# Fitting an antibody to the RelE toxin

A binder at this site must cover exposed leucine and isoleucine side chains while accommodating the charged arginines, glutamates and aspartate around them. The target is the addiction module toxin RelE from an unclassified Xanthomonadales bacterium, and the binder was an antibody Fv. Structures and binding changes alike were computed, and none was checked by measurement.

Target sequence: MRRLNLSRSAEKSLRRVPQKPQKQLAEKLLQLSIDPRPADSIKLADSDYFRVRVADYRIVYAFSTTTVEVLLVDHRDQVYRRLPR

Starting antibody: VH: EVQLQESGPSLVKPSQTLSLTCSVTGDSVSSDFWSWIRKFPGNKLEYMGYIFYGDITGYHPSLKSRISITRDTSKNQYYLQLNSVTTEDTATYYCARYPFDYWGQGTSVTVSS VL: DIVLTQSPATLSVTPGDSVSLSCRASQSISTYLHWYQQKSHESPRLLIKYASTRESGIPSRFSGSGSGTDFTLSINSVETEDFGMYFCQQLKSSNFTFGGGTKLEIK

Computed backbone of the complex, before any changes:
């Protein structure tokens, strides 16, 4: 069982999302806290990050045995420009 | 270490608004999911809804038109507001933290004329 | 919505008996199911998480099994403190539906 920690950037982005996809994102984040490797998750190359899709948005995250660390929540066209090196 | 405590009225008249407070110590209500759950006479449990980062809420479909969950991070409290109550809302109300490992003690609310 | 059906509604036993409580889901919930005990005038107590993982501090006489739609809570050699209500809860969807409960009572 994992606690969710959103980065400041992810939290800020989530607040700006329109209401309907915002609720879908919150529900997906809840599912990740239960199972951080759902069937639709993809490991990002050369990183410890994973990605899942919700509508036109992407969630980029990492996880441990106790936490899910959410790095980014962003529109599909922008998410990769914001990944750290 | 994490503690939740419900407070509010024990008696509410039909058609009025039920307002409850959950006071939290040992954790911040600004993170993760914070929930309201109720137990009806006859021992039936109903998940009512949650509040999450960015004040995002999710509600049980049958309650969606009359429920509101809010928070005050400066007081480390979150709240339940249930409008237009009827006798069918008589229950024990619990606050709980996801993944439901910590619960408040519960507060009994009777809706009666 | 996912419906959880618990059976039996009531189970009357003598201390020392071993029992099994059933929870059936209306659709697959994988292993996303918790079991709770609730005694009179107390809050629910988490016993088993994710179908089979015992919560810290829960006696080993409690065990859970199952996946998909059929789940079982087993109590080996019931003790007097075990009487009360038992609930299952699904965590597959965000409405977190509870079962109707099984009352475990003294025969």
């Amino acid at each position: 069982m994992r606690r969710l920690n959103l980065s400041r950037s992810a939290e800020k982005s989530l607040r700006r999302v329109p209401q309907k996809p915002q609720k879908q994102l919150a529900e997906k984040l809840l599912q990740l806290s239960i199972d951080p490797r759902p069937a639709d998750s993809i490991k990002l190359a050369d990183s410890d990050y994973f990605r899942v899709r919700v509508a036109d948005y992407r969630i980029v995250y990492a996880f441990s045995t106790t936490t899910v660390e959410v790095l980014l929540v962003d529109h599909r066209d922008q998410v990769y420009r914001r990944l750290p090196r | 270490e994490v503690q939740l405590q419900e407070s509010g009225p024990s008696l509410v008249k039909p058609s009025q608004t039920l307002s409850l407070t959950c006071s939290v110590t040992g954790d911040s209500v600004s993170s993760d999911f914070w929930s309201w759950i109720r137990k009806f006479p006859g021992n039936k449990l109903e998940y009512m809804g949650y509040i999450f980062y960015g004040d995002i809420t999710g509600y049980h479909p049958s309650l969606k038109s009359r429920i509101s969950i809010t928070r005050d991070t400066s007081k480390n409290q979150y709240y339940l507001q249930l409008n237009s109550v009827t006798t069918e809302d008589t229950a024990t109300y619990y606050c709980a933290r996801y993944p439901f490992d910590y619960w408040g003690q519960g507060t009994s609310v009777t809706v009666s004329s | 919505d996912i419906v959880l059906t618990q059976s039996p509604a009531t189970l009357s036993v003598t201390p020392g008996d071993s029992v099994s409580l059933s929870c059936r889901a209306s659709q697959s919930i994988s292993t996303y199911l918790h079991w709770y005990q609730q005694k009179s005038h107390e809050s629910p107590r988490l016993l088993i998480k994710y179908a089979s993982t015992r919560e810290s501090g829960i006696p080993s006489r409690f065990s859970g099994s199952g996946s998909g739609t059929d789940f079982t809570l087993s109590i080996n050699s019931v003790e007097t403190e075990d009487f009360g209500m038992y609930f299952c809860q699904q965590l597959k969807s965000s409405n977190f539906t509870f079962g109707g409960g099984t009352k475990l009572e003294i025969k």

Residues are numbered sequentially along each chain. Each variant was built on, and compared with, the best design so far, called the current lead.

## Heavy-chain Y98L

As a result of Y98L in CDR-H3, predicted affinity rose. Tyrosine had rested against target L30 and I34 and hydrogen-bonded to S33, whereas leucine kept only L30. Meanwhile, heavy-chain F33 reached target L29, and heavy-chain Y50 gained a hydrogen bond to target E27. The smaller side chain may have let its neighbors settle closer. This variant became the current lead.

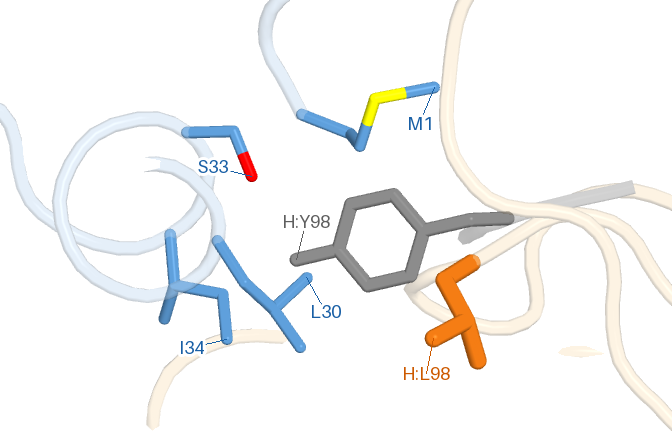
Heavy-chain Y98L near target M1, L30, S33 and I34, with the old side chain gray, the new one orange and target residues blue. Only one of the repeated predictions is pictured each time, with dashes for its possible hydrogen bonds; the description keeps to bonds found in a majority of the models.

## Light-chain T31S

Think of T31S in CDR-L1 as neutral for predicted binding. Neither threonine nor serine touched the target consistently, so removing a methyl group probably mattered little. The current lead stood.

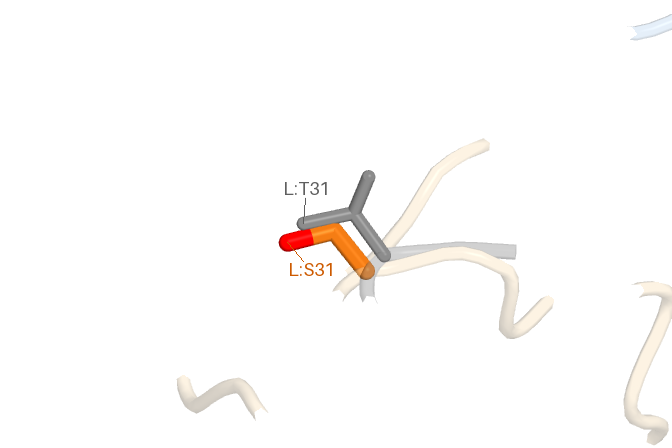
Light-chain T31S, with no target residue near enough to draw.

## Light-chain F96P

In the F96P variant, modelled recognition of the target was poorer. The CDR-L3 phenylalanine had covered target L30 and I34, but proline held neither, and the antibody shifted on the target. Proline's short reach and constrained backbone could both be responsible. Phenylalanine stayed.

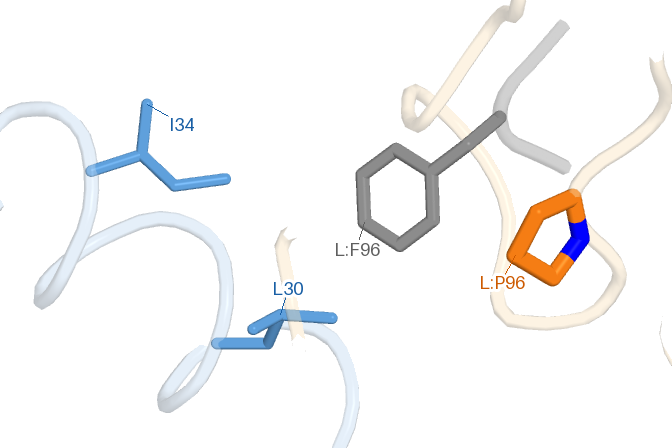
Light-chain F96P beside target L30 and I34.

## Heavy-chain I56V and light-chain L91E

The I56V/L91E variant was dropped, with weaker predicted binding. In CDR-H2, the shorter valine kept target Q22 and found A26 but lost L14 and K23. In CDR-L3, glutamate traded leucine's contact with target I34 for contact with M1, including a hydrogen bond to its backbone. Both substitutions reduced nonpolar bulk, a plausible cost, but their effects could not be separated.

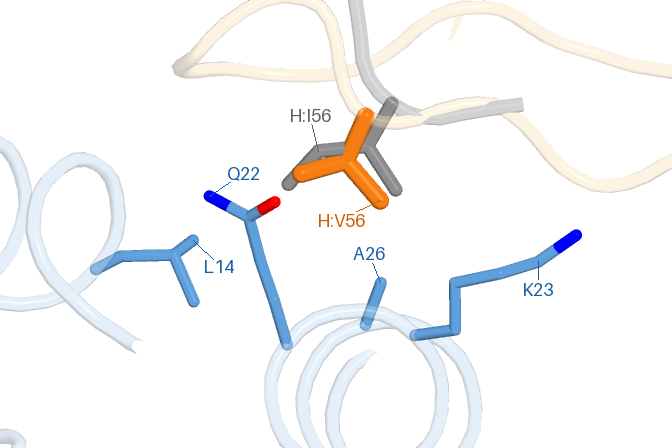
Heavy-chain I56V among target L14, Q22, K23 and A26.

## Light-chain Y32R

In sum, Y32R in CDR-L1 was computed to be a neutral change. Tyrosine had lain against target I34 and D35, hydrogen-bonding to the latter. Arginine instead formed a salt bridge with target D35 and a hydrogen bond to Q31. Lost contacts, including that of light-chain F96 with target I34, may have offset these polar gains. Tyrosine was retained.

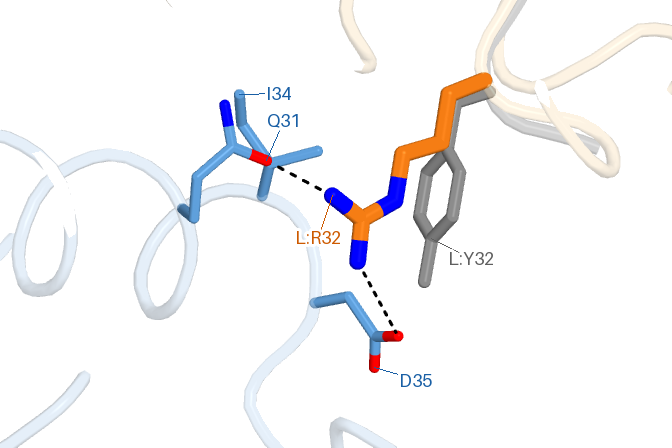
Light-chain Y32R near target Q31, I34 and D35.

## Heavy-chain F33Y

With F33Y in CDR-H1, the antibody was predicted to bind about as well as the current lead. Phenylalanine had touched target A26, L29 and L30. Tyrosine touched target L4 and L30 and hydrogen-bonded to the backbone at A26 and L30. Burying a hydroxyl costs hydration, which these bonds may merely have repaid. It was not adopted.

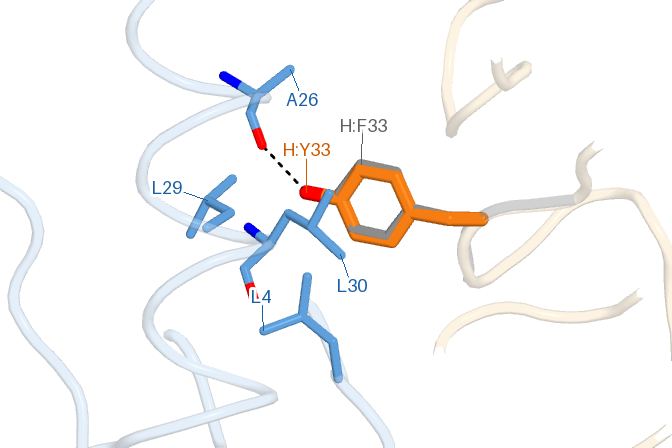
Heavy-chain F33Y among target L4, A26, L29 and L30.

## Heavy-chain F33H

Predicted affinity was neither gained nor lost through F33H. Histidine gave up target L29, kept L30 and hydrogen-bonded to the A26 backbone. A smaller, more polar ring apparently sufficed, but phenylalanine remained.

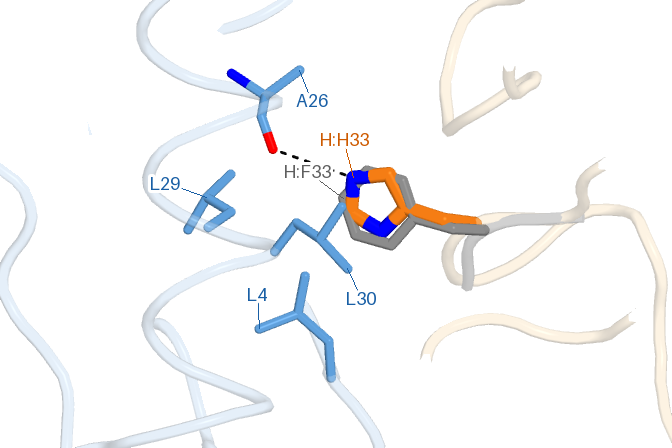
Heavy-chain F33H facing target L4, A26, L29 and L30.

## Heavy-chain F33L

Think of F33L as a downgrade to predicted binding. Leucine kept only target L30, and the hydrogen bond from heavy-chain Y50 to target E27 disappeared. Since phenylalanine, tyrosine and histidine performed alike, a flat ring seems to matter more here than hydrophobicity alone. Leucine was discarded.

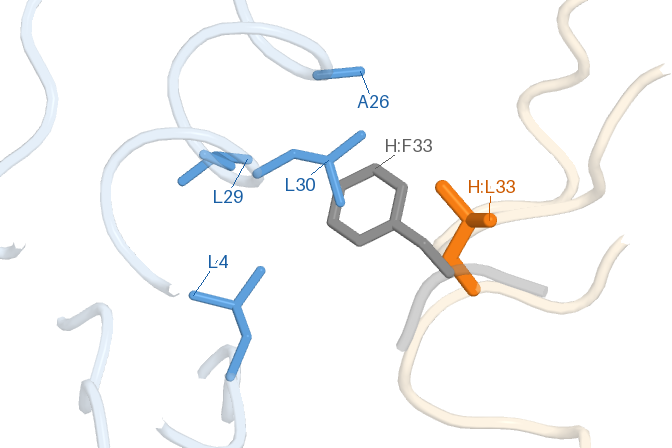
Heavy-chain F33L near target L4, A26, L29 and L30.

## Heavy-chain Y50R and light-chain Y32I

In the Y50R/Y32I variant, computed recognition was intact. In CDR-H2, arginine lost tyrosine's hydrogen bond to target E27 and, despite its complementary charge, lay against L30 instead. Light-chain I32 only grazed target I34 and D35. The contacts did not explain why these losses were tolerated, and neither substitution was kept.

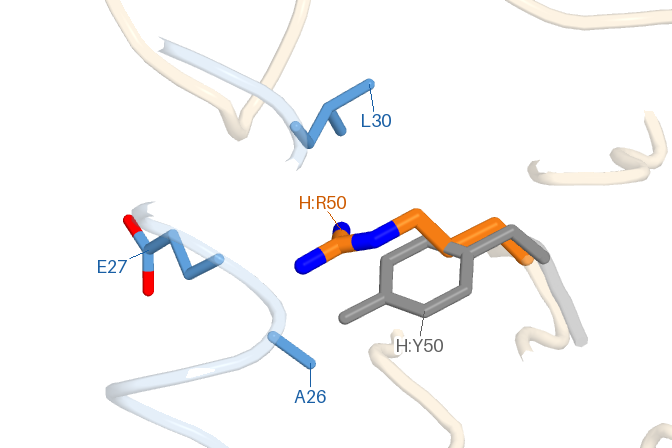
Heavy-chain Y50R beside target A26, E27 and L30.

## Light-chain Y32F

The Y32F variant brought no predicted gain or loss. Phenylalanine still covered target I34 and D35 but lacked the hydroxyl that had bonded to D35, suggesting that this bond contributed little. The current lead was unchanged.

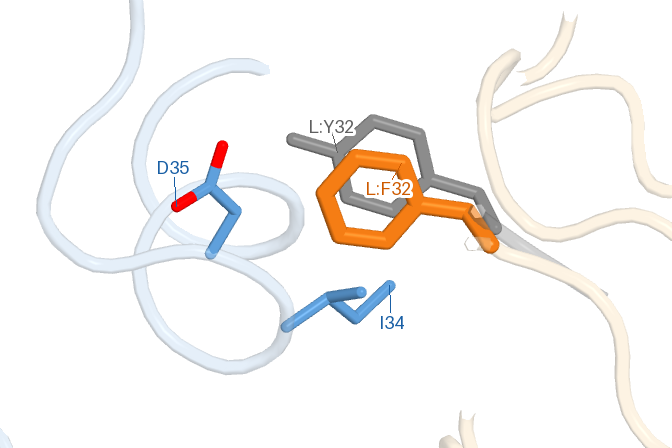
Light-chain Y32F against target I34 and D35.

## Heavy-chain D27Q

Overall, D27Q in CDR-H1 was neutral in the predictions. Aspartate had formed a salt bridge with target R3, which uncharged glutamine scarcely reached. Heavy-chain D32 also paired with that arginine, perhaps making this bridge dispensable. Aspartate stayed.

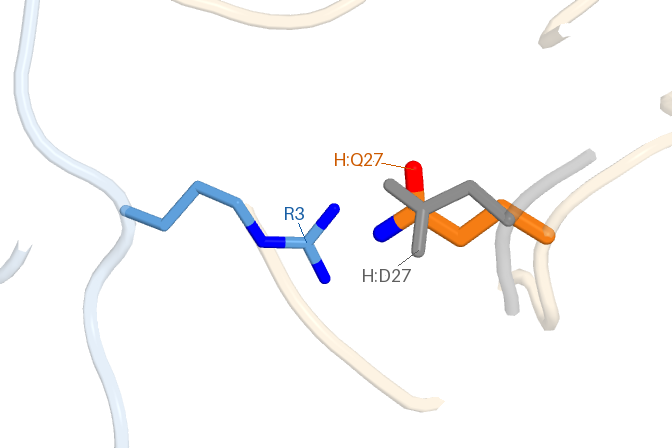
Heavy-chain D27Q near target R3.

## Heavy-chain F52W and light-chain Y50V

With F52W/Y50V, the antibody was expected to bind less well than the current lead. In CDR-H2, tryptophan kept target A26 and L29 and exchanged L4 for L6 and L14, while heavy-chain F33 lost target L29. In CDR-L2, valine forfeited tyrosine's backbone hydrogen bond to target I34 and most of its contact there. Crowding by tryptophan, a gap left by valine, or both could account for this. Neither was carried forward.

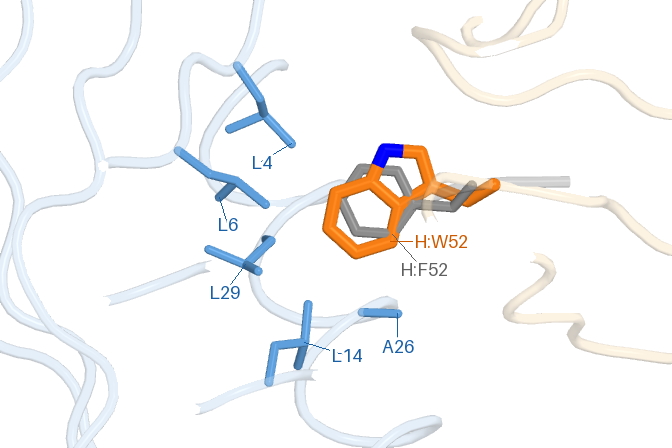
Heavy-chain F52W among target L4, L6, L14, A26 and L29.

## Heavy-chain P99I

P99I in CDR-H3 produced a gain in predicted affinity. Proline had touched target M1 and I34, and isoleucine kept only M1. However, heavy-chain D32 gained contact with target L4, heavy-chain Y53 hydrogen-bonded to the target L6 backbone, and light-chain L91 reached target M1. Releasing proline's backbone constraint may have improved the wider fit. This variant, carrying Y98L too, became the current lead.

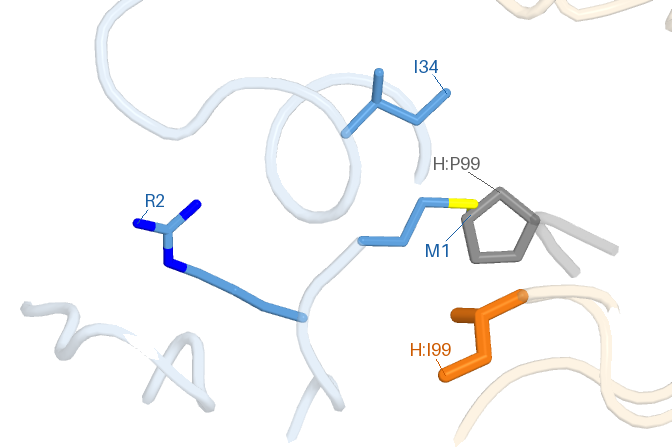
Heavy-chain P99I near target M1, R2 and I34.

## Light-chain Y32H

Think of Y32H as leaving predicted binding where it was. Histidine lost the hydrogen bond to target D35 and only brushed it and I34. As with the earlier replacements here, close contact seemed optional. Tyrosine remained.

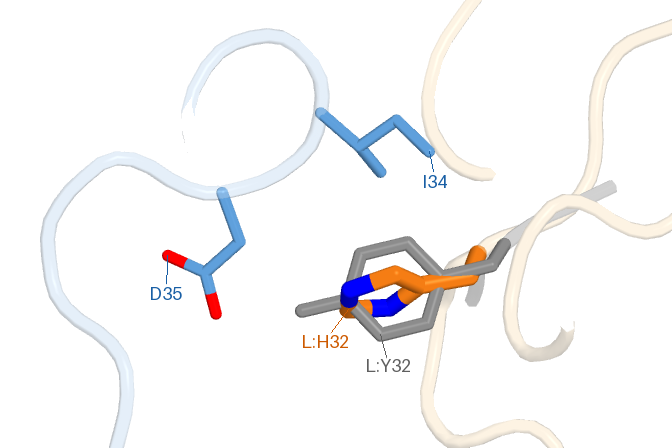
Light-chain Y32H beside target I34 and D35.

## Heavy-chain G54N/I99G

In the G54N/I99G variant, predicted recognition was better, and both substitutions were kept. In CDR-H2, glycine had made no lasting contact, whereas asparagine hydrogen-bonded to target R15 and the E11 backbone. In CDR-H3, glycine nearly let go of target M1, which heavy-chain L98 now touched. The new polar contacts, a more flexible loop, or both may have helped, since neither substitution was tested alone.

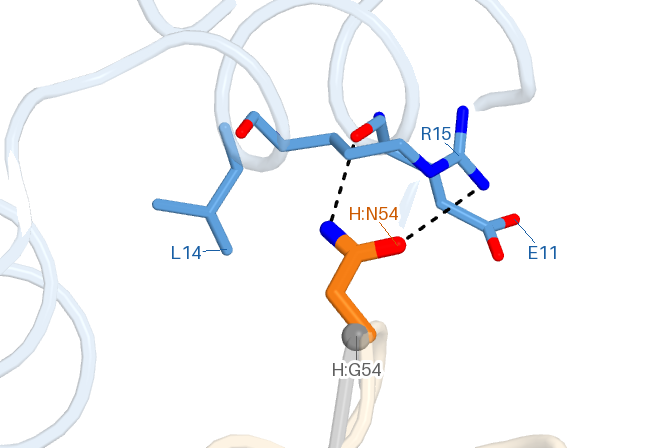
Heavy-chain G54N near target E11, L14 and R15.

## What this target wants from a binder

The best design carried heavy-chain G54N/Y98L/P99G and was predicted to bind far better than the starting antibody, with a confidently modelled interface.

Final antibody: VH: EVQLQESGPSLVKPSQTLSLTCSVTGDSVSSDFWSWIRKFPGNKLEYMGYIFYNDITGYHPSLKSRISITRDTSKNQYYLQLNSVTTEDTATYYCARLGFDYWGQGTSVTVSS VL: DIVLTQSPATLSVTPGDSVSLSCRASQSISTYLHWYQQKSHESPRLLIKYASTRESGIPSRFSGSGSGTDFTLSINSVETEDFGMYFCQQLKSSNFTFGGGTKLEIK

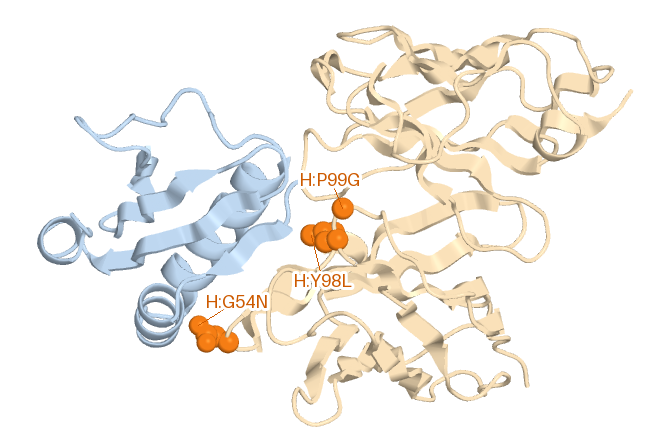
The final complex, with the target pale blue, the antibody pale orange and side chains that differ from the start as orange spheres.

The predictions favor covering target L29, L30 and I34 with a ring at heavy-chain 33, leucine rather than tyrosine at heavy-chain 98, and phenylalanine at light-chain 96. They also favor replacing proline at heavy-chain 99, where glycine accompanied by asparagine at heavy-chain 54 did best.

Around that center, heavy-chain D32 paired with target R3, and heavy-chain Y53 met target L6, though neither position was varied. Light-chain 31 and 32 and heavy-chain 27 tolerated change, and an added salt bridge to target D35 brought no net gain.

The predictions argue against leucine at heavy-chain 33 and proline at light-chain 96. On the weaker evidence of paired substitutions, they favor keeping the nonpolar heavy-chain F52 and I56 and light-chain L91, along with the aromatic light-chain Y50.